The target is sulfurtransferase complex subunit TusD from a Gammaproteobacteria bacterium.

Target sequence: MTTFVCINNLSDFSNDLESPKIFVKERLSGEKISGLFFYSNAVNEFLNEARLTEWLEYSLSEEIPVYACRNSLIKRNISEKINPLINVVGLGQLIEGVLNNNKTIVIGSL

Starting minibinder sequence: MKKKSAKKFVDAIGNALIEEVEKKLGDDDEDLEKREEIRAIFKMMLDAYQNGKPKAKGFDKFDKLLASHGIDDERFIEIVVKILKKILDSF

The two are predicted to dock like this:
């Protein structure tokens, strides 16, 4: 049983107290995660170099791809080449994630 | 996603995204053809899913097709997520 995770905003969480690994453990525990799809304001995570490094270390250690919405990056003047480990994609990848997984979780939109 | 929910999801997405694009389209023949082209993309997506082995290569093609019709703005993602939540809540 696999879960696709869509993240649109992380600013409402206590960013001072949480790392990506802790966030996943607390909010997504028990899920077999197939991918993390960052869009909207959540792509701002990639501007914090330390937090981006932690996300990508988590991604590599768990073999979970990190996706970023191309249009969300463009709107926020974030380079598509910010890190080669980020898979810059669009709406098609979101739809694939929803269809090909048992469950989809959306974080940030309450 | 369950196959029943997948059809409902893809149909709802197709209709909602066409409606959003239509806010900028008129009634001329070119705009009517564009509607049919977009609907065909979603039919192709559903057909690919229903064959039981959707391939990443096939969904990369859909991403490019949608973008060629201007369906690449993050607001379209927000529409899709809203529809997903409605379908999950309607059980």
């Amino acid at each position: 049983m696999t879960t696709f995770v869509c993240i649109n905003n992380l600013s409402d969480f206590s960013n001072d107290l949480e790392s990506p690994k802790i966030f996943v453990k607390e909010r997504l525990s028990g899920e077999k995660i197939s991918g993390l799809f960052f869009y909207s304001n959540a792509v701002n995570e990639f501007l914090n170099e330390a937090r981006l490094t932690e996300w990508l270390e988590y991604s590599l250690s768990e073999e979970i791809p990190v996706y970023a919405c191309r249009n969300s990056l463009i709107k926020r003047n974030i380079s598509e080449k910010i890190n080669p480990l980020i898979n810059v994609v669009g709406l098609g990848q979101l739809i694939e994630g929803v269809l090909n997984n048992n469950k989809t979780i959306v974080i940030g939109s309450l | 996603m369950k196959k029943k929910s997948a059809k409902k999801f893809v149909d709802a997405i197709g209709n909602a995204l066409i409606e959003e694009v239509e806010k900028k389209l008129g009634d001329d023949d070119e705009d009517l053809e564009k509607r049919e082209e977009i609907r065909a993309i979603f039919k192709m997506m559903l057909d690919a899913y229903q064959n039981g082995k959707p391939k990443a290569k096939g969904f990369d093609k859909f991403d490019k097709l949608l973008a060629s019709h201007g369906i690449d703005d993050e607001r379209f993602i927000e529409i899709v997520v809203k529809i997903l939540k409605k379908i999950l809540d309607s059980f």

All structures and binding outcomes here are computed predictions, with no measurements behind them.

Round 1 makes the edit Leu17Phe/Tyr49Phe/Asp72Thr/Glu74His to the binder, and predicted binding declines sharply. The variant cannot be placed reliably on the target. In the starting design, binder Glu74 hydrogen-bonds to target Ser72 and forms a salt bridge with target Arg76. A mostly neutral histidine cannot replace that charge, which may contribute. The starting design remains the parent sequence.

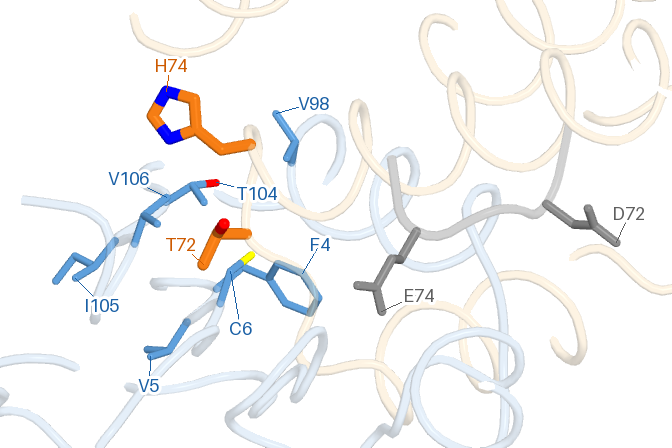
Glu74His and Asp72Thr laid onto the parent's pose, with old side chains gray, new ones orange and target residues, including Cys6, Val98 and Val106, blue. Only one of the repeated predictions is pictured each time, with dashes for its possible hydrogen bonds; some don't hold up in repeat predictions, and the text doesn't count them.

Round 2 tests Tyr49Phe/Phe59Trp/Leu66Phe/Ile71Asp; modelled binding is greatly diminished. No dependable pose emerges. In the parent sequence, Phe59 rests against target Glu96 and Leu99, and Leu66 against target Leu91, so larger rings may crowd these contacts.

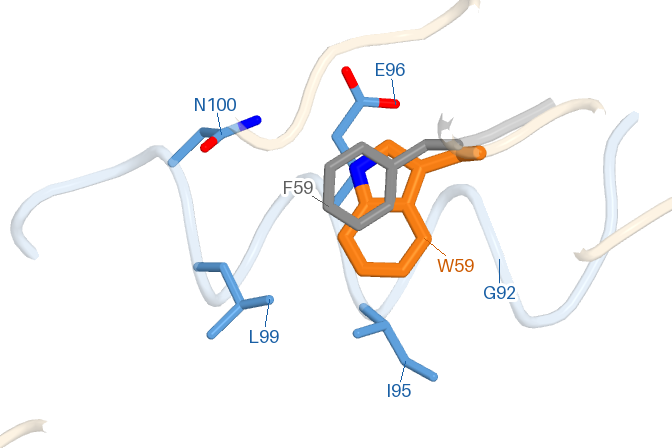
Phe59Trp laid onto the parent's pose, with target Ile95, Glu96 and Leu99.

In round 3, the outcome of Pro54Leu/Lys55Ala/Phe59Tyr/Glu74Lys is a large predicted loss of binding. The binding mode is again uncertain. Lysine reverses the charge that pairs binder position 74 with target Arg76, making repulsion a plausible cause.

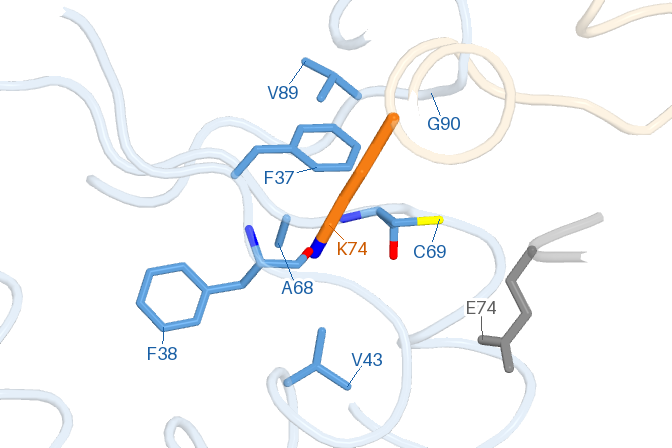
Glu74Lys laid onto the parent's pose, with target Phe37, Cys69 and Gly90.

The expected effect on affinity of round 4, Leu17Met/Asp72Glu/Glu74Lys/Lys85Met, is strongly detrimental. There is no trustworthy complex to inspect. Glu74Lys recurs among different companions, which strengthens the suspicion that the binder needs an acid here.

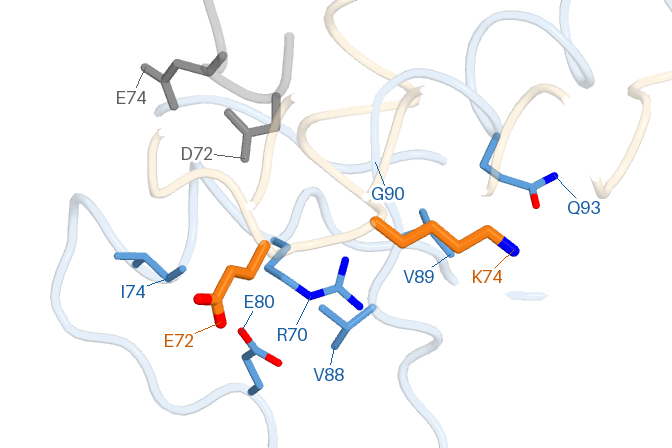
Glu74Lys and Asp72Glu laid onto the parent's pose, with target Arg70, Ile74 and Gln93.

Next to the parent sequence, the round 5 variant, Ala6His/Asp73Glu/Leu84Gln/Leu88Ile, is predicted to bind worse. Binder Glu73 gains a salt bridge to target Lys75, but Gln84 trades leucine's packing on target Val98 and Thr104 for a hydrogen bond to that threonine. The pose shifts, and binder Met1 leaves target Val98 and Leu99. The new polar contacts apparently do not repay the lost hydrophobic ones.

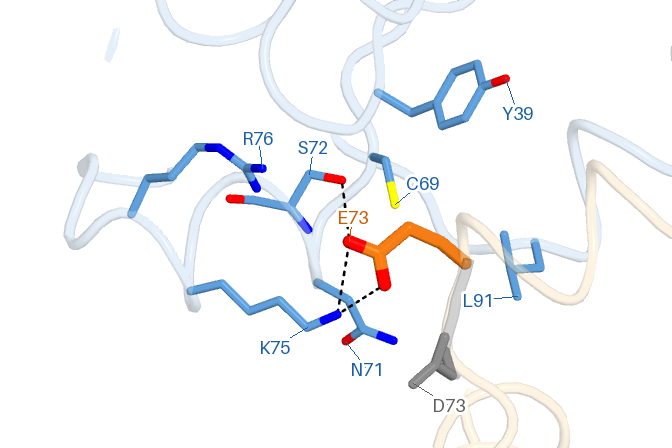
Asp73Glu with target Ser72, Lys75 and Leu91, the old binder laid onto the new pose.

In round 6, Lys55Leu/Glu78Asn/Val81Leu/Ser90Asn renders the binder stickier toward the target in the prediction. Where binder Val81 packs only on target Val106, the longer leucine also reaches Cys6, Tyr39 and Leu110, probably filling this nonpolar patch better. Binder Asn78 hydrogen-bonds to target Tyr39, which the glutamate only grazes, and binder Leu55 settles against target Glu96 and Leu99. Binder Asn90 makes no lasting contact. All four edits enter the parent sequence.

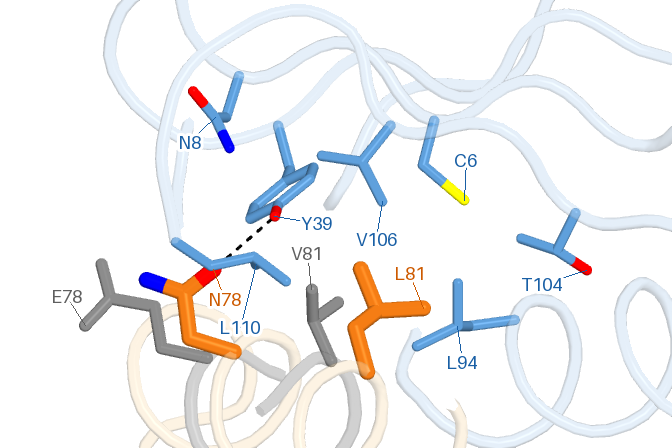
Val81Leu and Glu78Asn with target Cys6, Tyr39, Val106 and Leu110.

Round 7 introduces Phe42Glu/Phe62Val/Leu66Met/Ile77Pro, and computed binding declines. Binder Phe62 covers target Leu91, Gly92 and Ile95, with binder Leu66 also on Leu91; neither replacement keeps a steady contact. Binder Pro77 still meets target Phe37 and Tyr39, but proline lacks an amide hydrogen and may strain the fourth helix.

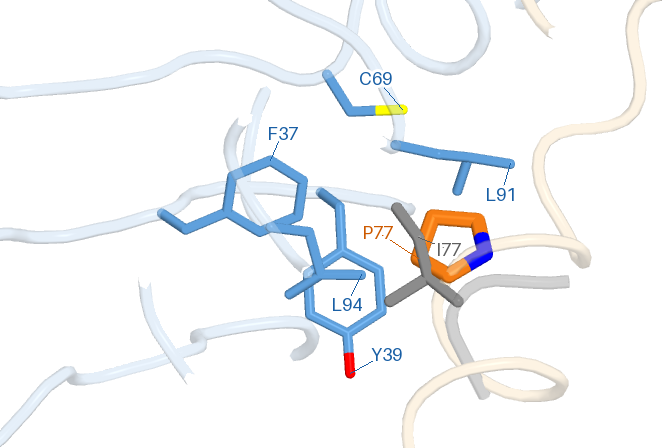
Ile77Pro with target Phe37, Tyr39 and Leu91.

Round 8 tests Ile13Pro/Leu17Ile/Phe76Leu/Leu84Lys; predicted binding is severely diminished. Binder position 13 loses its contact with target Ile95, and proline may distort the first helix. Binder Lys84 keeps target Val98 but loses Thr104, bringing a charge to a surface that seems to prefer leucine.

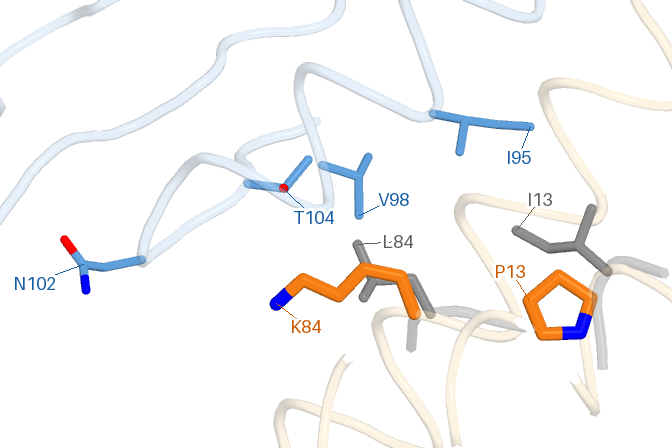
Leu84Lys and Ile13Pro with target Ile95, Val98 and Thr104.

The outcome of Tyr49Asp/Pro54Phe/Phe62Leu/Glu74Asp in round 9 is a loss of modelled binding. Binder Asp49 gives up tyrosine's packing and backbone hydrogen bond at target Leu99, binder Leu62 loses the ring's contacts around target Gly92, and the pose moves. Binder Asp74 retains the salt bridges to target Lys75 and Arg76, so the missing aromatics are the likelier cause.

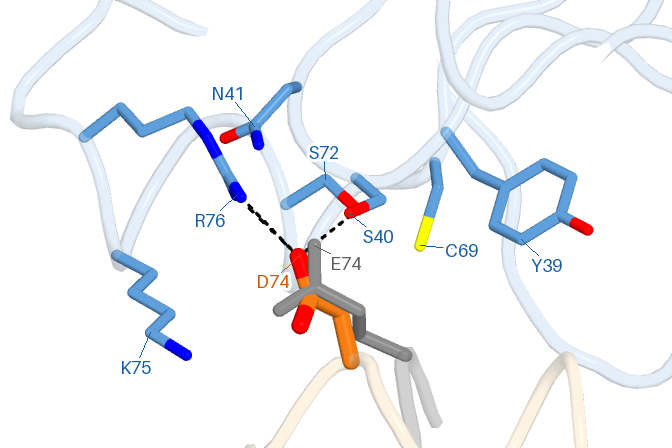
Glu74Asp with target Ser40, Ser72, Lys75 and Arg76.

The expected effect of round 10, Asp73Gln/Glu74Asp/Ile77Gly/Phe91Val, on affinity is beneficial. Binder Gln73 adds a hydrogen bond from its backbone to target Asn71 and reaches target Leu91, while binder Asp74 keeps the glutamate's hydrogen bonds and salt bridges. Binder Gly77 and Val91 both give up packing, so the contacts explain the gain only partly. Less bulk may let the helix sit differently, as binder Leu81 now meets target Leu94. This variant becomes the parent sequence.

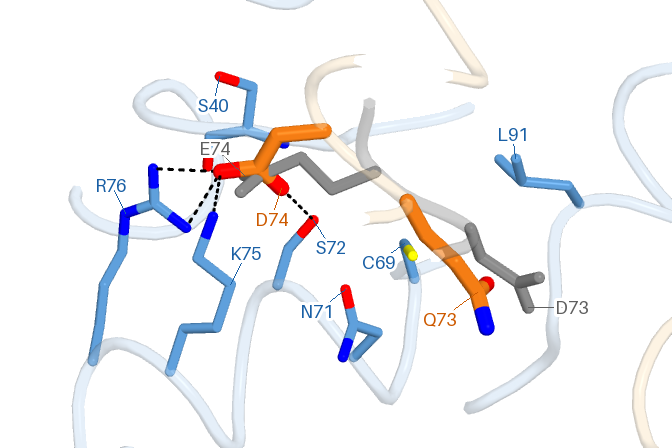
Glu74Asp and Asp73Gln with target Asn71, Ser72, Lys75 and Arg76.

Round 11 applies Ile71Asp/Asn78Ile/Val80Met/Lys82Leu, and predicted binding falls steeply. The variant has no reliable placement. In the parent sequence, Asn78 hydrogen-bonds to target Tyr39 and Lys82 to the backbone of target Leu110. Nonpolar side chains can make neither bond, which may be part of the cost.

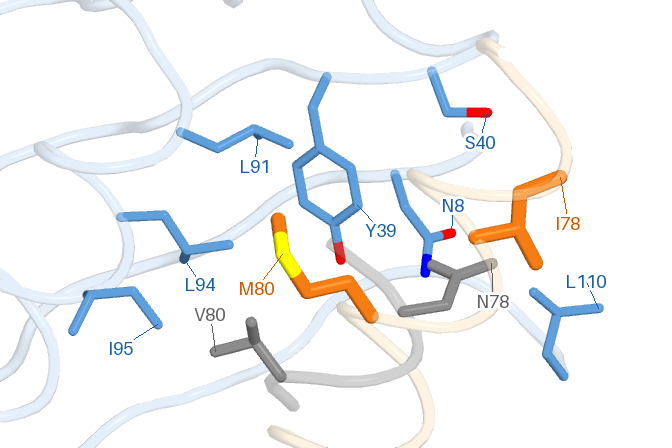
Asn78Ile and Val80Met with target Tyr39, Leu94 and Leu110.

Round 12 tests Asp72Glu/Gln73Glu/Phe76Ile/Lys82Tyr; computed binding is diminished. Binder Glu73 gains a salt bridge to target Arg76 but drops the backbone hydrogen bond to target Asn71. Binder Tyr82 only brushes target Leu110, losing lysine's hydrogen bond. As in round 5, an added salt bridge at position 73 is not enough to carry the variant.

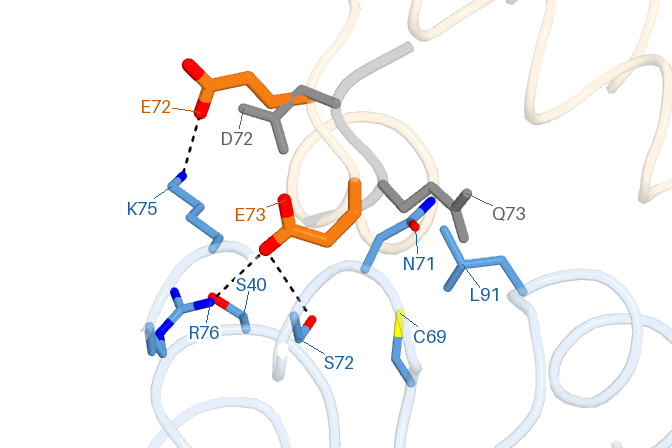
Gln73Glu and Asp72Glu with target Asn71, Lys75 and Arg76.

In round 13, the outcome of Met1His/Lys2Ser/Gly14Leu/Leu66Met is a large loss of predicted binding. Binder His1 hydrogen-bonds to the target backbone but lacks methionine's packing on target Val98. Binder Met66 again fails to hold target Leu91, and binder Val10 loses target Leu99. Leucine at position 14 has no stable target contact, though it might disturb the binder's own fold.

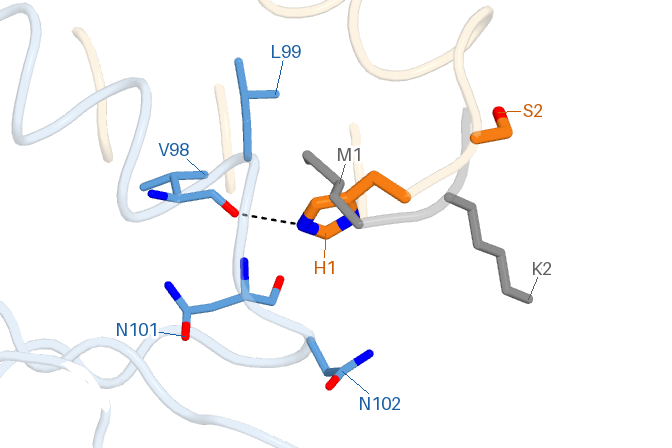
Met1His and Lys2Ser with target Val98, Leu99 and Asn101.

For round 14, Phe9Tyr/Tyr49Phe/Leu55Phe/Phe76His, the expected effect on affinity is highly detrimental. Binder Tyr9 largely loses phenylalanine's packing on target Val98 and Leu99, perhaps because its hydroxyl is costly to bury. Binder Phe49, conversely, lacks the hydroxyl that bonds to the backbone of target Leu99. Binder Phe55 gains contact with target Ile95, but the pose shifts and binder Met1 loses contacts.

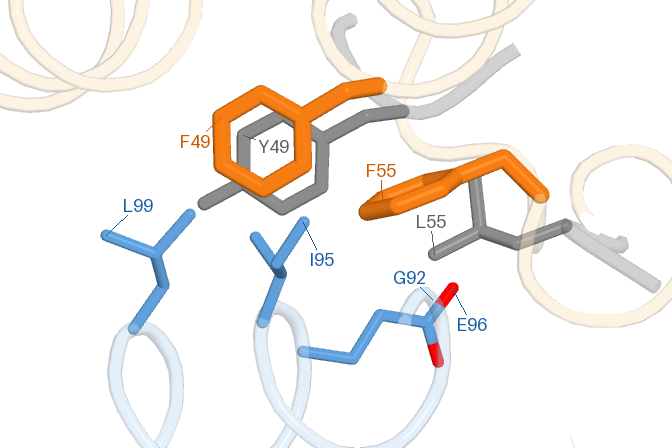
Leu55Phe and Tyr49Phe with target Ile95, Glu96 and Leu99, the old binder laid onto the new pose.

Next to the parent sequence, the round 15 variant, Lys2Ser/Met45Ile/Asp47Glu/Ala56Ser, is predicted to bind better. None of these positions touches the target steadily before or after, so the effect is presumably indirect. Elsewhere, binder Phe9 and Val80 gain packing on target Ile95, and binder Phe59 on target Leu99, although binder Met1 loses a backbone hydrogen bond. The edits are carried forward.

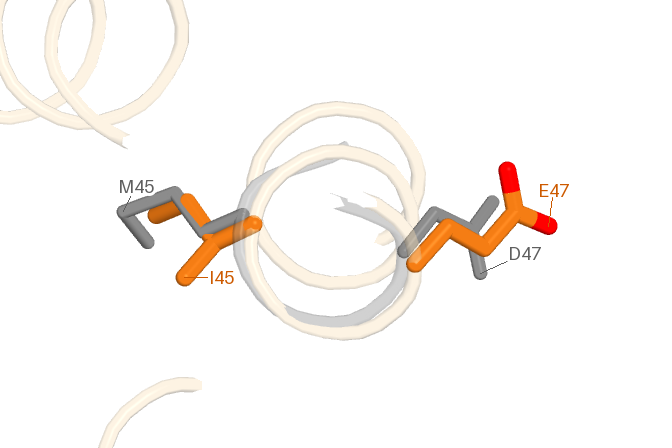
Met45Ile and Asp47Glu, with no target residue near enough to be drawn.

In round 16, Phe9Leu/Phe59Glu/Asp74Glu/Gly77Ser renders the binder far less sticky in the prediction. Binder Phe59 spans target Gly92, Ile95, Glu96 and Leu99; glutamate holds none of them and may be repelled by Glu96. Binder Leu9 only skims the surface that phenylalanine covers. Binder Glu74 preserves the salt bridges, pointing to the lost rings as the main problem.

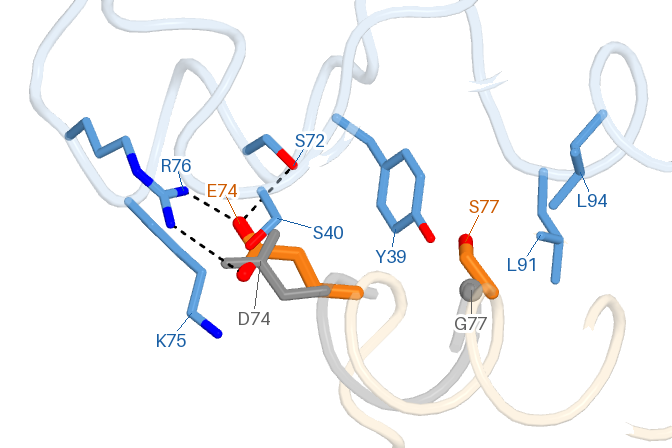
Asp74Glu and Gly77Ser with target Tyr39, Ser72, Lys75 and Arg76.

Round 17 brings Phe9Met/Phe59Glu/Asp74Ser/Phe76Glu, and modelled binding drops sharply. No convincing pose is found. The binder loses the acid facing target Lys75 and Arg76, while acids replace rings that lie against target Leu91, Ile95 and Leu99, so both regions are probably mismatched.

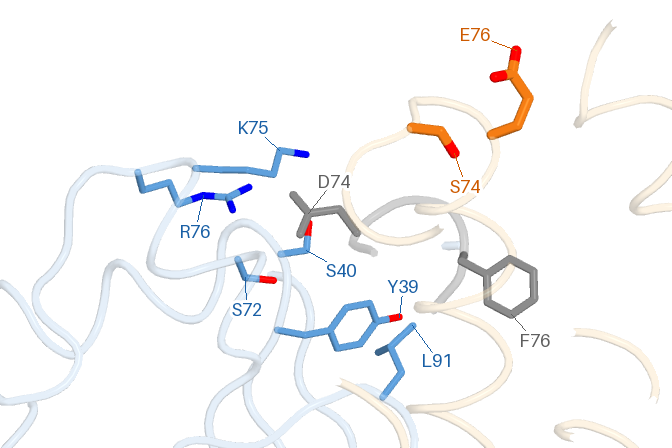
Asp74Ser and Phe76Glu laid onto the parent's pose, with target Lys75, Arg76 and Leu91.

Round 18 tests Ala6Ile/Tyr49Ser/Asp74Tyr/Leu81Val; predicted binding is greatly diminished. Binder Tyr74 hydrogen-bonds to target Arg76 but cannot form salt bridges. Binder Val81 no longer reaches target Cys6, Leu94 or Val106, and binder Ser49 loses the hydrogen bond to the backbone of target Leu99. Any of these losses could contribute.

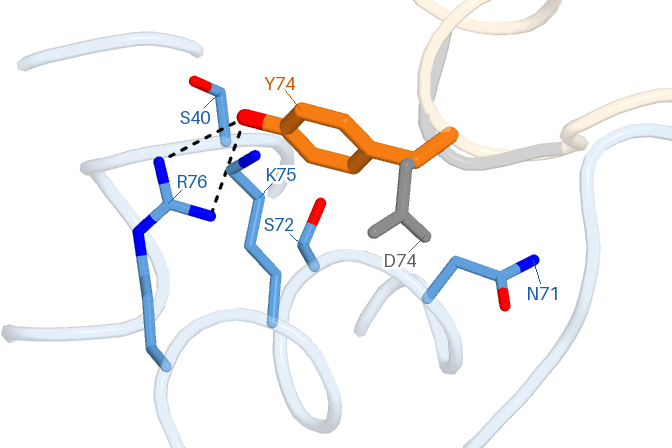
Asp74Tyr with target Ser72, Lys75 and Arg76, the old binder laid onto the new pose.

The best design is the round 15 variant, which combines the edits of rounds 6, 10 and 15 and is predicted to bind far better than the start.

Final sequence: MSKKSAKKFVDAIGNALIEEVEKKLGDDDEDLEKREEIRAIFKMILEAYQNGKPLSKGFDKFDKLLASHGIDQDRFGNIVLKILKKILDNV

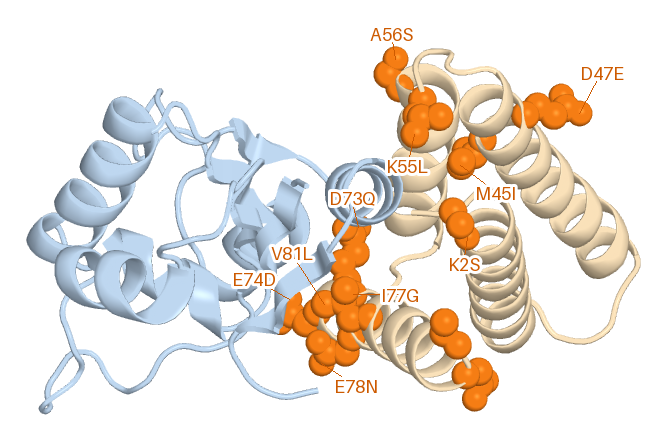
The whole final complex, with the target pale blue, the binder pale orange and side chains that differ from the start as orange spheres.

Because every round changes several residues, preferences at single positions are inferences. The predictions favor broad hydrophobic cover of the target helix bearing Leu91, Leu94, Ile95, Val98 and Leu99. The binder supplies this with phenylalanines at 9, 59, 62 and 76, supported by Met1, Val10, Ile13, Leu66, Val80 and Leu84, while its Tyr49 and Asp63 hydrogen-bond to the target backbone. Beside that helix, the predictions favor leucine over valine at binder position 81, against target Cys6, Tyr39 and Val106, flanked by the hydrogen-bonding binder residues Asn78 and Lys82.

At target Lys75 and Arg76, the predictions favor an acid at binder position 74, aspartate in the best design, with a neutral glutamine at 73. Bulk at binder position 77 appears dispensable. They disfavor removing or reversing the charge at 74, shrinking or charging the binder's interface aromatics, making position 84 polar, and placing proline in the helices that meet the target.